# Mutating a minibinder against Cas5/CasD

The target is the type I-E CRISPR-associated protein Cas5/CasD.

Target sequence: MATLLLRLQGPMQSWGTTSRFDERDTQLEPSKSGVIGLLCAALGRDRSEPVDDLAALRMGVRVDREGVPMRDYQTATGVVAATGKRDLARTVVSPRYYLSDAAFLVGLEGDRAVLERTHHALRHPVWPLALGRKSFVPSVPVYVPDGLIEADLQTALRKWPWLLGEGKEQPESWRMVLEDKSEGSVRLDQPVAPFSARRFGPRFVKSLIVSAGDEHVPDPALA

Starting binder sequence: MRRRRKKRRLRFLYRIFIHQVRYFKYYKEEYKDDDGNKSLPEWYYKEIVETFKEFLRLYRELR

Here is the predicted structure of the unmutated complex.
């Protein structure tokens, strides 16, 4: 049983799903489609390639710093009007949402061979990695050294040190969002086909608050 | 009137640009080939350039 850890931290992130809360909204945590897309970039898979091996991974998110939803106003000219016709004189100001200053620890549980290849690819990504939009780059490496853990998803996420804790006091608890087989809130972000097909299915997630450090596992090298 | 929104977008674009440049430096240092050369994909260079062009366009509009 293995879990791979990723660090998603940057000044701006956007984890939109297809048509969930008016166009251009963002989830408050990384989407599975967004994370799998990031892995495809690291692995060098184009949008027409299969994603079944990555989509089979079970995803969890530990929120180390809540992002603040923010708006960016973008102007588009010549947009298609509600009638379906392109109006070349029309200019539309459309808000796009993103998370400011979020930090997430993401866990992917599943087949060890898939996780090993992915771990290597995150260290040596074929394409530059982005946090939901191409312009939203990480401020620290997504690759987590020693981030391939011999533990289940929740254990790996619970026991990894706070991402922001270099010389700082650890928080008492974390918000976690864990993928579940059949119960919880629905997210429409499960990849079910290559990304070029633009098809995403449902997955269930449970949100919990877990204690951040009451029971640390001793360093195996010292035990 | 759109002046306040333009100022907000300028700060947004500047922040993106700065982090794009930092990530570009990091990527080049980490992913050099055996000869020490690594080329970012053309679309990434375009993304940086387009961010900067939009910043300049809005900056001139606010003068």
């Amino acid at each position: 049983m293995a879990t791979l850890l990723l660090r998603l931290q940057g000044p701006m992130q956007s984890w939109g799903t297809t048509s969930r809360f008016d166009e251009r909204d963002t989830q408050l945590e990384p989407s599975k489609s967004g994370v799998i897309g990031l892995l495809c970039a690291a692995l060098g898979r184009d949008r027409s390639e299969p994603v079944d091996d990555l989509a089979a991974l079970r995803m969890g998110v530990r929120v180390d710093r809540e992002g603040v939803p923010m708006r960016d106003y973008q102007t588009a000219t010549g947009v298609v009007a509600a009638t379906g016709k392109r109006d070349l004189a029309r200019t539309v100001v459309s808000p796009r949402y993103y998370l400011s200053d979020a930090a997430f620890l993401v866990g992917l549980e599943g087949d060890r061979a898939v996780l090993e290849r992915t771990h290597h690819a995150l260290r040596h990504p074929v394409w530059p990695l982005a946090l939901g939009r191409k312009s939203f780059v990480p401020s620290v490496p997504v690759y987590v050294p020693d981030g391939l853990i011999e533990a289940d998803l929740q254990t790996a996420l619970r026991k990894w040190p706070w991402l922001l804790g270099e010389g700082k006091e650890q928080p008492e608890s974390w918000r976690m969002v864990l993928e579940d087989k059949s119960e919880g809130s629905v997210r429409l972000d499960q990849p079910v086909a290559p990304f070029s097909a633009r098809r995403f299915g449902p997955r269930f997630v449970k949100s919990l608050i877990v204690s951040a450090g009451d029971e640390h596992v001793p360093d195996p090298a010292l035990a | 009137m759109r002046r306040r929104r333009k100022k907000r977008r300028l700060r947004f674009l500047y922040r993106i640009f700065i982090h794009q440049v930092r990530y570009f430096k990091y990527y080049k240092e980490e992913y050099k080939d055996d000869d020490g050369n690594k080329s970012l994909p053309e679309w990434y260079y375009k993304e940086i350039v387009e961010t900067f062009k939009e910043f300049l366009r809005l900056y001139r509009e606010l003068r």

Every structure and binding outcome described here is a computational prediction, not a measurement.

## Round 1: R15->F + Y44->R

R15->F + Y44->R comes out far behind the starting design in the prediction. In the binder's first helix, R15 packs against target P11 and M12, hydrogen-bonds to target S100 and forms a salt bridge with target D101. Y44, in the second helix, lies against target P128 and V137. The variant cannot be placed reliably. Phenylalanine cannot make those polar bonds, and arginine brings charge to a nonpolar patch, so either mutation could be responsible.

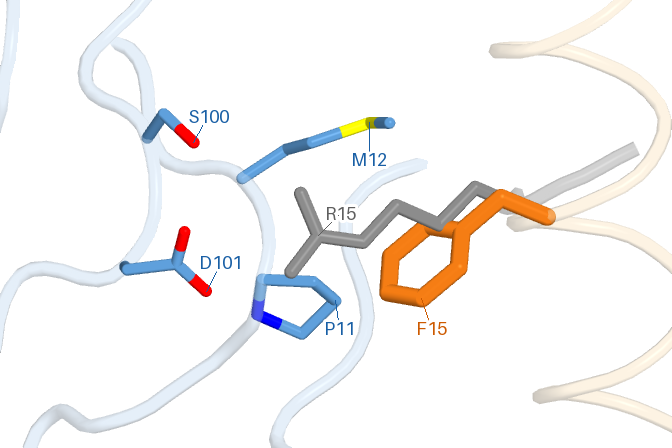
R15->F overlaid on the earlier pose, with the old side chain gray, the new one orange, and target P11, M12, S100 and D101 blue. Throughout, dashed lines are the polar contacts of just the one model drawn; the text goes by what most predictions agree on, which may be fewer bonds.

## Round 2: Y23->L

Y23->L gives a large predicted loss. The first-helix tyrosine rests on target P128, V137 and P138 and hydrogen-bonds to the backbone of target L129. With leucine, no dependable binding position emerges, suggesting that a smaller hydrophobic group cannot stand in for the tyrosine ring.

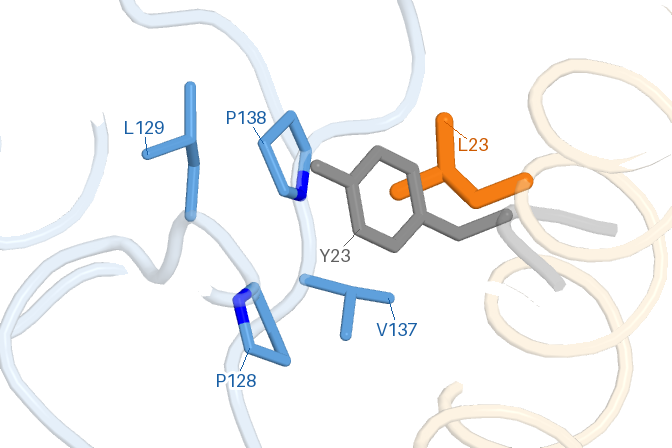
Y23->L beside target P128, L129, V137 and P138.

## Round 3: L40->Y

L40->Y comes out about level in the prediction, so the starting sequence remains the working design. L40, in the second helix, only grazes target P128, and tyrosine finds no lasting contact. Binder Y31 also loses its packing against target R123. Position 40 appears to contribute little in this pose.

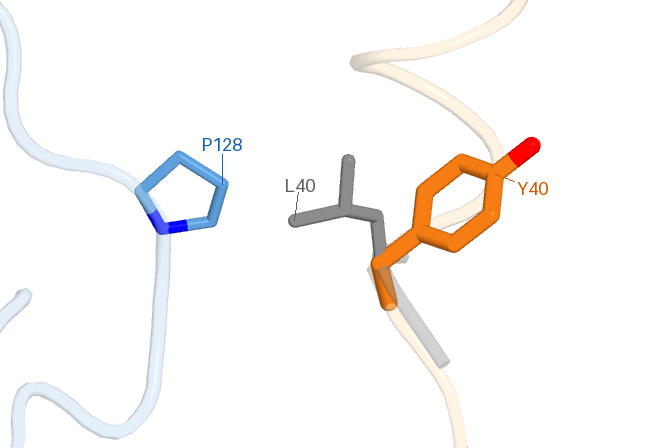
L40->Y near target P128.

## Round 4: I16->L + I18->V

I16->L + I18->V is a predicted gain and becomes the working design. Both sites are in the first helix. L16 touches target M12, S135 and F136 as isoleucine does, while position 18 has no stable target contact with either side chain.

Elsewhere, binder H19 gains packing and a backbone hydrogen bond with target V137, and binder R8 meets target Y73. Binder Y23 gives up target P128 and L129, and binder Y27 loses its bond to the target P125 backbone. Leucine's different branching may let the helix settle differently, although neither mutation is tested alone.

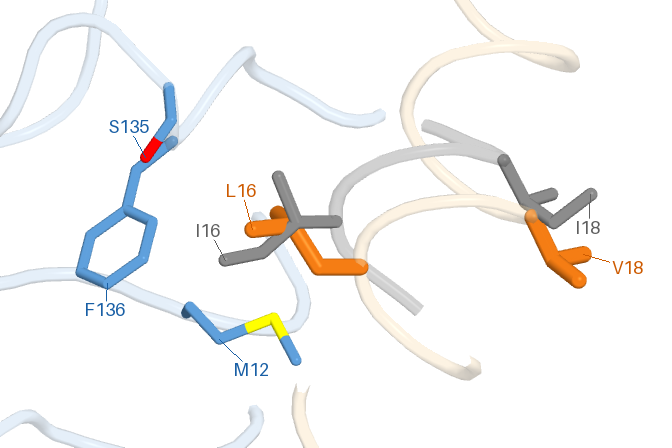
I16->L + I18->V with target M12, S135 and F136.

## Round 5: R5->W + R8->E

With R5->W + R8->E, the design is expected to be a much weaker binder. Near the start of the first helix, W5 keeps the arginine's contact with target Y73 and adds target V93. E8 removes a positive charge close to target R71, but only brushes target Y73, against which R8 packs. Binder N37 also loses a hydrogen bond to the target V126 backbone. Several local changes look favorable, so the contacts do not readily explain a loss this large.

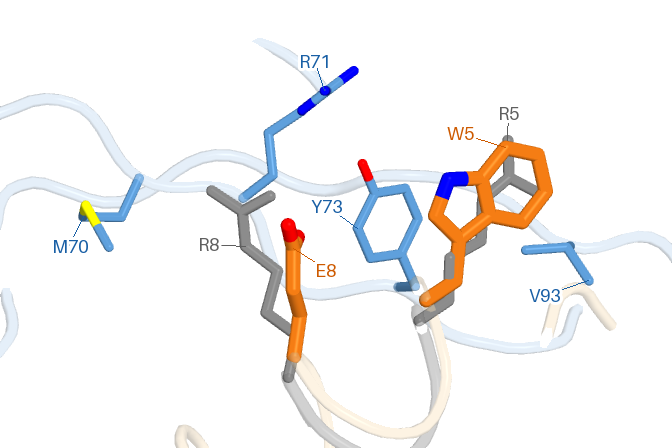
R5->W + R8->E with target M70, R71, Y73 and V93.

## Round 6: Y31->E + E47->D

The prediction puts Y31->E + E47->D far behind the working design. Y31, late in the first helix, hydrogen-bonds to the target R123 backbone. E47, in the second, packs against target K134 and forms a salt bridge with it. The variant has no trustworthy pose. Aspartate keeps the charge but may be too short to reach the lysine, and losing the tyrosine may also matter.

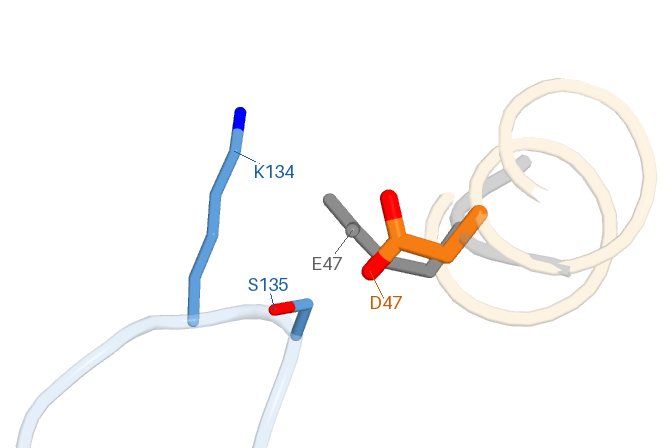
E47->D overlaid on the earlier pose, with target K134 and S135.

## Round 7: R9->F + L40->R

A large predicted loss follows R9->F + L40->R. First-helix R9 forms a salt bridge with target D72, packs against target Y73 and hydrogen-bonds to its backbone. L40 now lies against target W127 and P128 in the working design. The variant's placement is uncertain. Phenylalanine lacks a side-chain hydrogen-bond donor, and arginine may suit the nonpolar patch poorly, but the two effects cannot be separated.

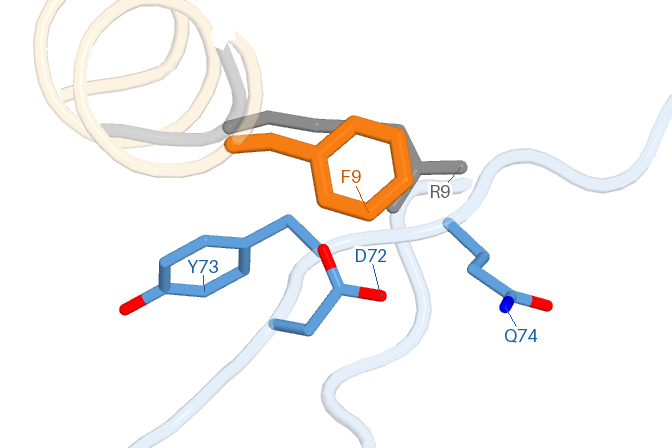
R9->F overlaid on the earlier pose, with target D72, Y73 and Q74.

## Round 8: Y23->L + Y26->L

Y23->L + Y26->L falls far behind in the prediction. On successive turns of the first helix, Y23 covers target V137 and P138, and Y26 covers target P141. Aromatic faces often pack well against proline rings, and the leucine variant finds no convincing pose. Round 2 suggests that Y23->L could be enough for this loss, leaving the role of Y26 open.

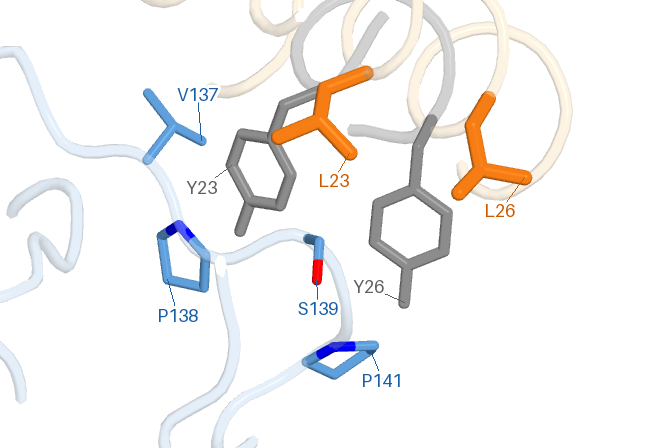
Y23->L + Y26->L with target V137, P138, S139 and P141.

## Round 9: R5->Q + R9->Q

R5->Q + R9->Q comes out ahead in the prediction and is carried into the working design. Both glutamines keep the packing against target Y73, and Q9 retains the hydrogen bond to its backbone. The salt bridge to target D72 disappears, so it seems dispensable. Glutamine offers reach and a hydrogen-bond donor without charge, which may be all this target strand needs. No new contact explains the gain, and neither mutation can be credited alone.

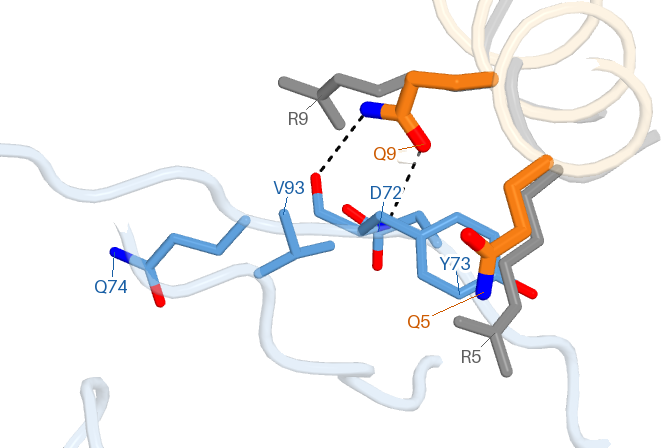
R5->Q + R9->Q with target D72, Y73, Q74 and V93.

## Round 10: H19->S

H19->S is expected to make a far weaker binder. From the middle of the first helix, histidine touches target P11, V137 and S139 and hydrogen-bonds to the backbones of target V137 and P138. Serine keeps only target P11, and the binder shifts. Binder Y23 and Y27 pick up bonds to the target backbone, while binder N37 loses one and binder L40 leaves target W127. Serine is probably too short to bridge the target loops as histidine does.

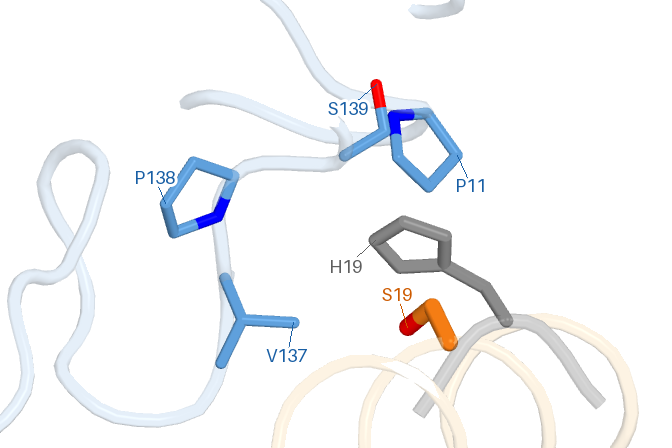
H19->S with target P11, V137, P138 and S139.

## Round 11: F12->V + R57->I

F12->V + R57->I brings a large predicted loss. First-helix F12 sits among target M12, D72, Y98 and F136. Valine instead meets target P11, M12 and S100 in a shifted pose, where binder M1 and Q5 lose target V93 and Y73, respectively. Position 57, in the second helix, trades a glancing contact with target T75 for one with target Y73. The missing ring is the likelier cause, though this pair does not isolate it.

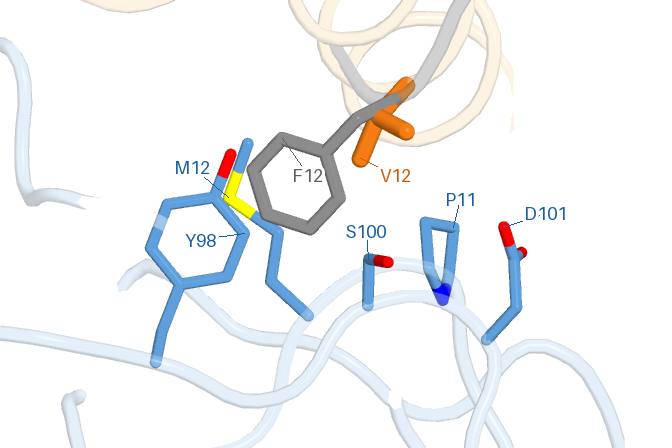
F12->V with the old binder overlaid on the new pose, near target P11, M12, Y98, S100 and D101.

## Round 12: R22->E + W43->E

R22->E + W43->E ends up far behind in the prediction. First-helix R22 has no persistent target contact, while second-helix W43 rests against target P128. The variant cannot be positioned with confidence. A carboxylate is plausibly a poor substitute for a ring against proline, although the charge reversal at position 22 could also disturb the binder.

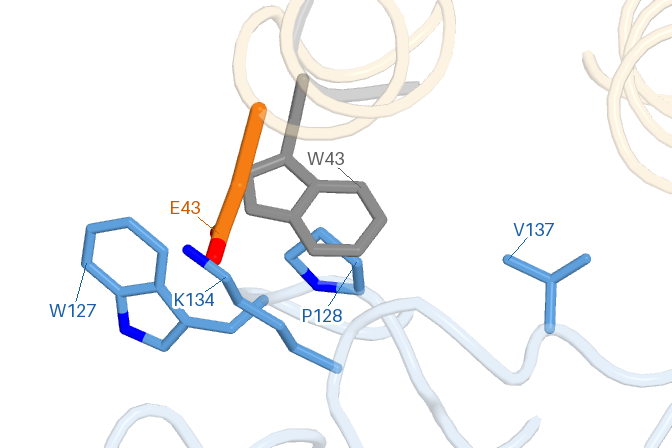
W43->E overlaid on the earlier pose, with target W127, P128, K134 and V137.

## Round 13: R15->Q + L16->G

For R15->Q + L16->G, the predicted loss is large, and no reliable pose remains. Glutamine cannot reproduce the salt bridge from R15 to target D101. Glycine removes the side chain that covers target M12, S135 and F136, and it also tends to destabilize helices. Any of these effects could contribute.

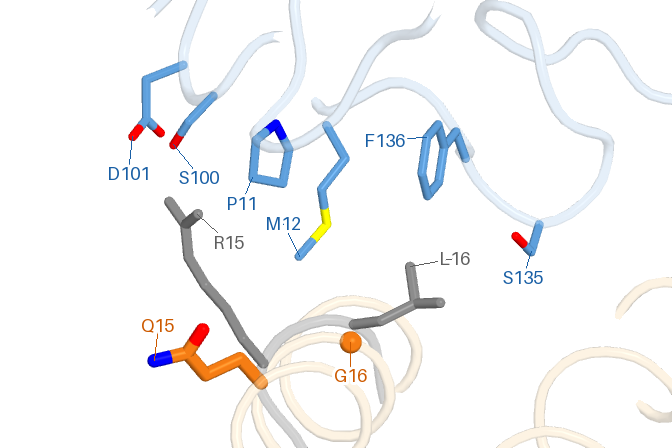
R15->Q + L16->G overlaid on the earlier pose, with target P11, M12, S100, D101, S135 and F136.

## Round 14: R15->V + W43->E

A much weaker binder is expected from R15->V + W43->E. The variant adopts a different pose. V15 lacks the arginine's contacts with target M12, S100 and D101 and merely skims target L28, while E43 loses target P128 without finding a stable partner. Every replacement of R15 so far accompanies a large loss, but always alongside another mutation, so its importance remains an inference.

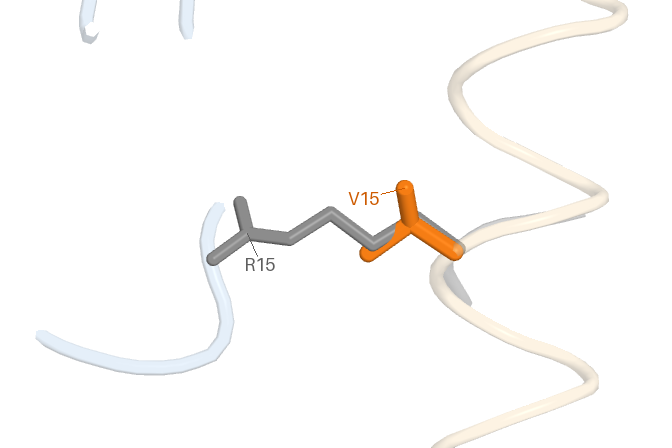
R15->V with the old binder overlaid on the new pose and no target residue near enough to draw.

## Round 15: W43->Y

W43->Y yields a predicted gain and joins the working design. Tyrosine lies against target P128 just as tryptophan does. Together with the two glutamate variants, this is consistent with a preference for an aromatic ring. The smaller ring may fit more comfortably, but the unchanged contact does not explain the improvement.

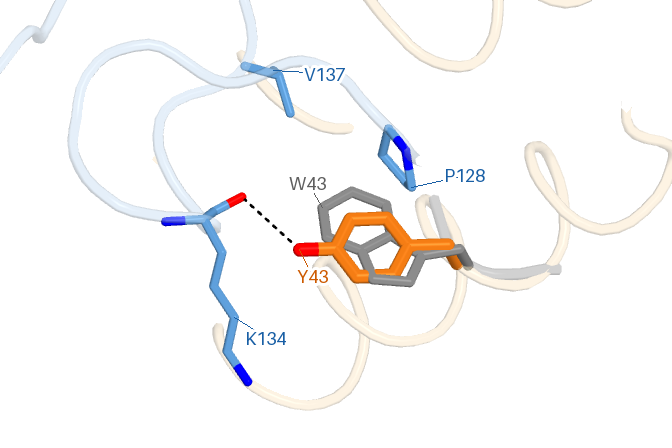
W43->Y with target P128, K134 and V137.

## Round 16: F12->N

F12->N comes out far behind in the prediction. Asparagine keeps target M12 and hydrogen-bonds to target Y98 and S100, but loses the ring's packing against target D72, Y98 and F136. The binder shifts, bringing its R8 to target M70, S100 and D101, while its M1 leaves target V93 and its Q5 leaves target Y73. The new polar bonds apparently cannot replace aromatic bulk, in agreement with round 11.

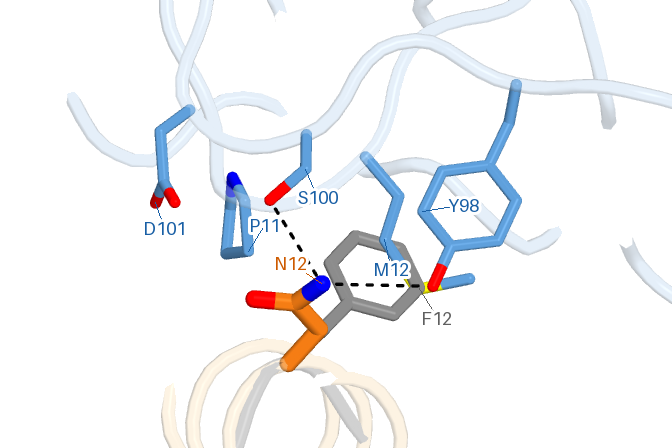
F12->N with the old binder overlaid on the new pose, near target P11, M12, Y98, S100 and D101.

## Round 17: E47->D

On its own, E47->D produces a large predicted loss. Glutamate packs against target K134, whereas aspartate holds no steady contact. The pose moves, and binder Q20 loses its hydrogen bond to the target S135 backbone. With charge unchanged, the missing methylene points to reach as the requirement, which could also account for round 6.

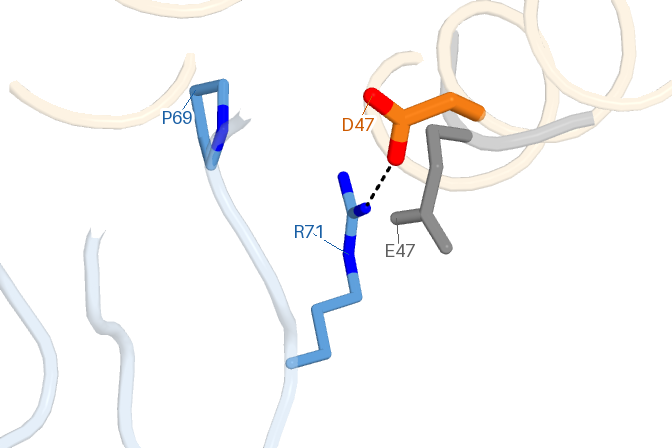
E47->D with the old binder overlaid on the new pose, shown with target P69 and R71.

## The final design

The best design is the working design from round 15, carrying R5->Q + R9->Q + I16->L + I18->V + W43->Y. It comes out far ahead of the start in the prediction, with a confidently modelled interface.

Final binder sequence: MRRRQKKRQLRFLYRLFVHQVRYFKYYKEEYKDDDGNKSLPEYYYKEIVETFKEFLRLYRELR

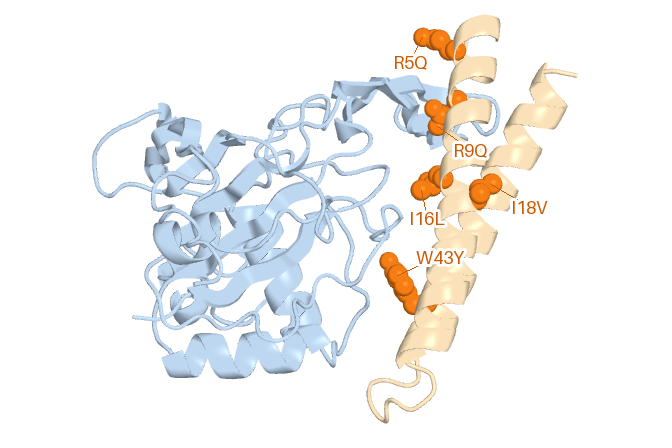
The final complex, with the target pale blue, the binder pale orange and side chains that differ from the start as orange spheres.

## What this target wants from a binder

The predictions favor a first helix with rings at positions 12, 19 and 23, each supported by a single mutation. Binder F12 fills the site around target M12, Y98 and F136. Binder H19 bonds to the backbone of target V137 and P138, and binder Y23 packs against the same pair. Paired mutations give less direct support for binder R15 at target S100 and D101, hydrophobic L16 at target M12 and F136, and neutral, polar Q5 and Q9 along target Y73.

On the second helix, the predictions favor tyrosine at 43 against target P128 and the full length of glutamate at 47 beside target K134. Binder L40 and Y44 cover the nonpolar surface around target P128, though their individual importance is less certain.

The predictions argue against shrinking positions 12, 19, 23 or 47, even when charge or hydrophobic character is kept. More tentatively, they disfavor removing R15, placing glycine at 16, or putting charged side chains at 40, 43 or 44.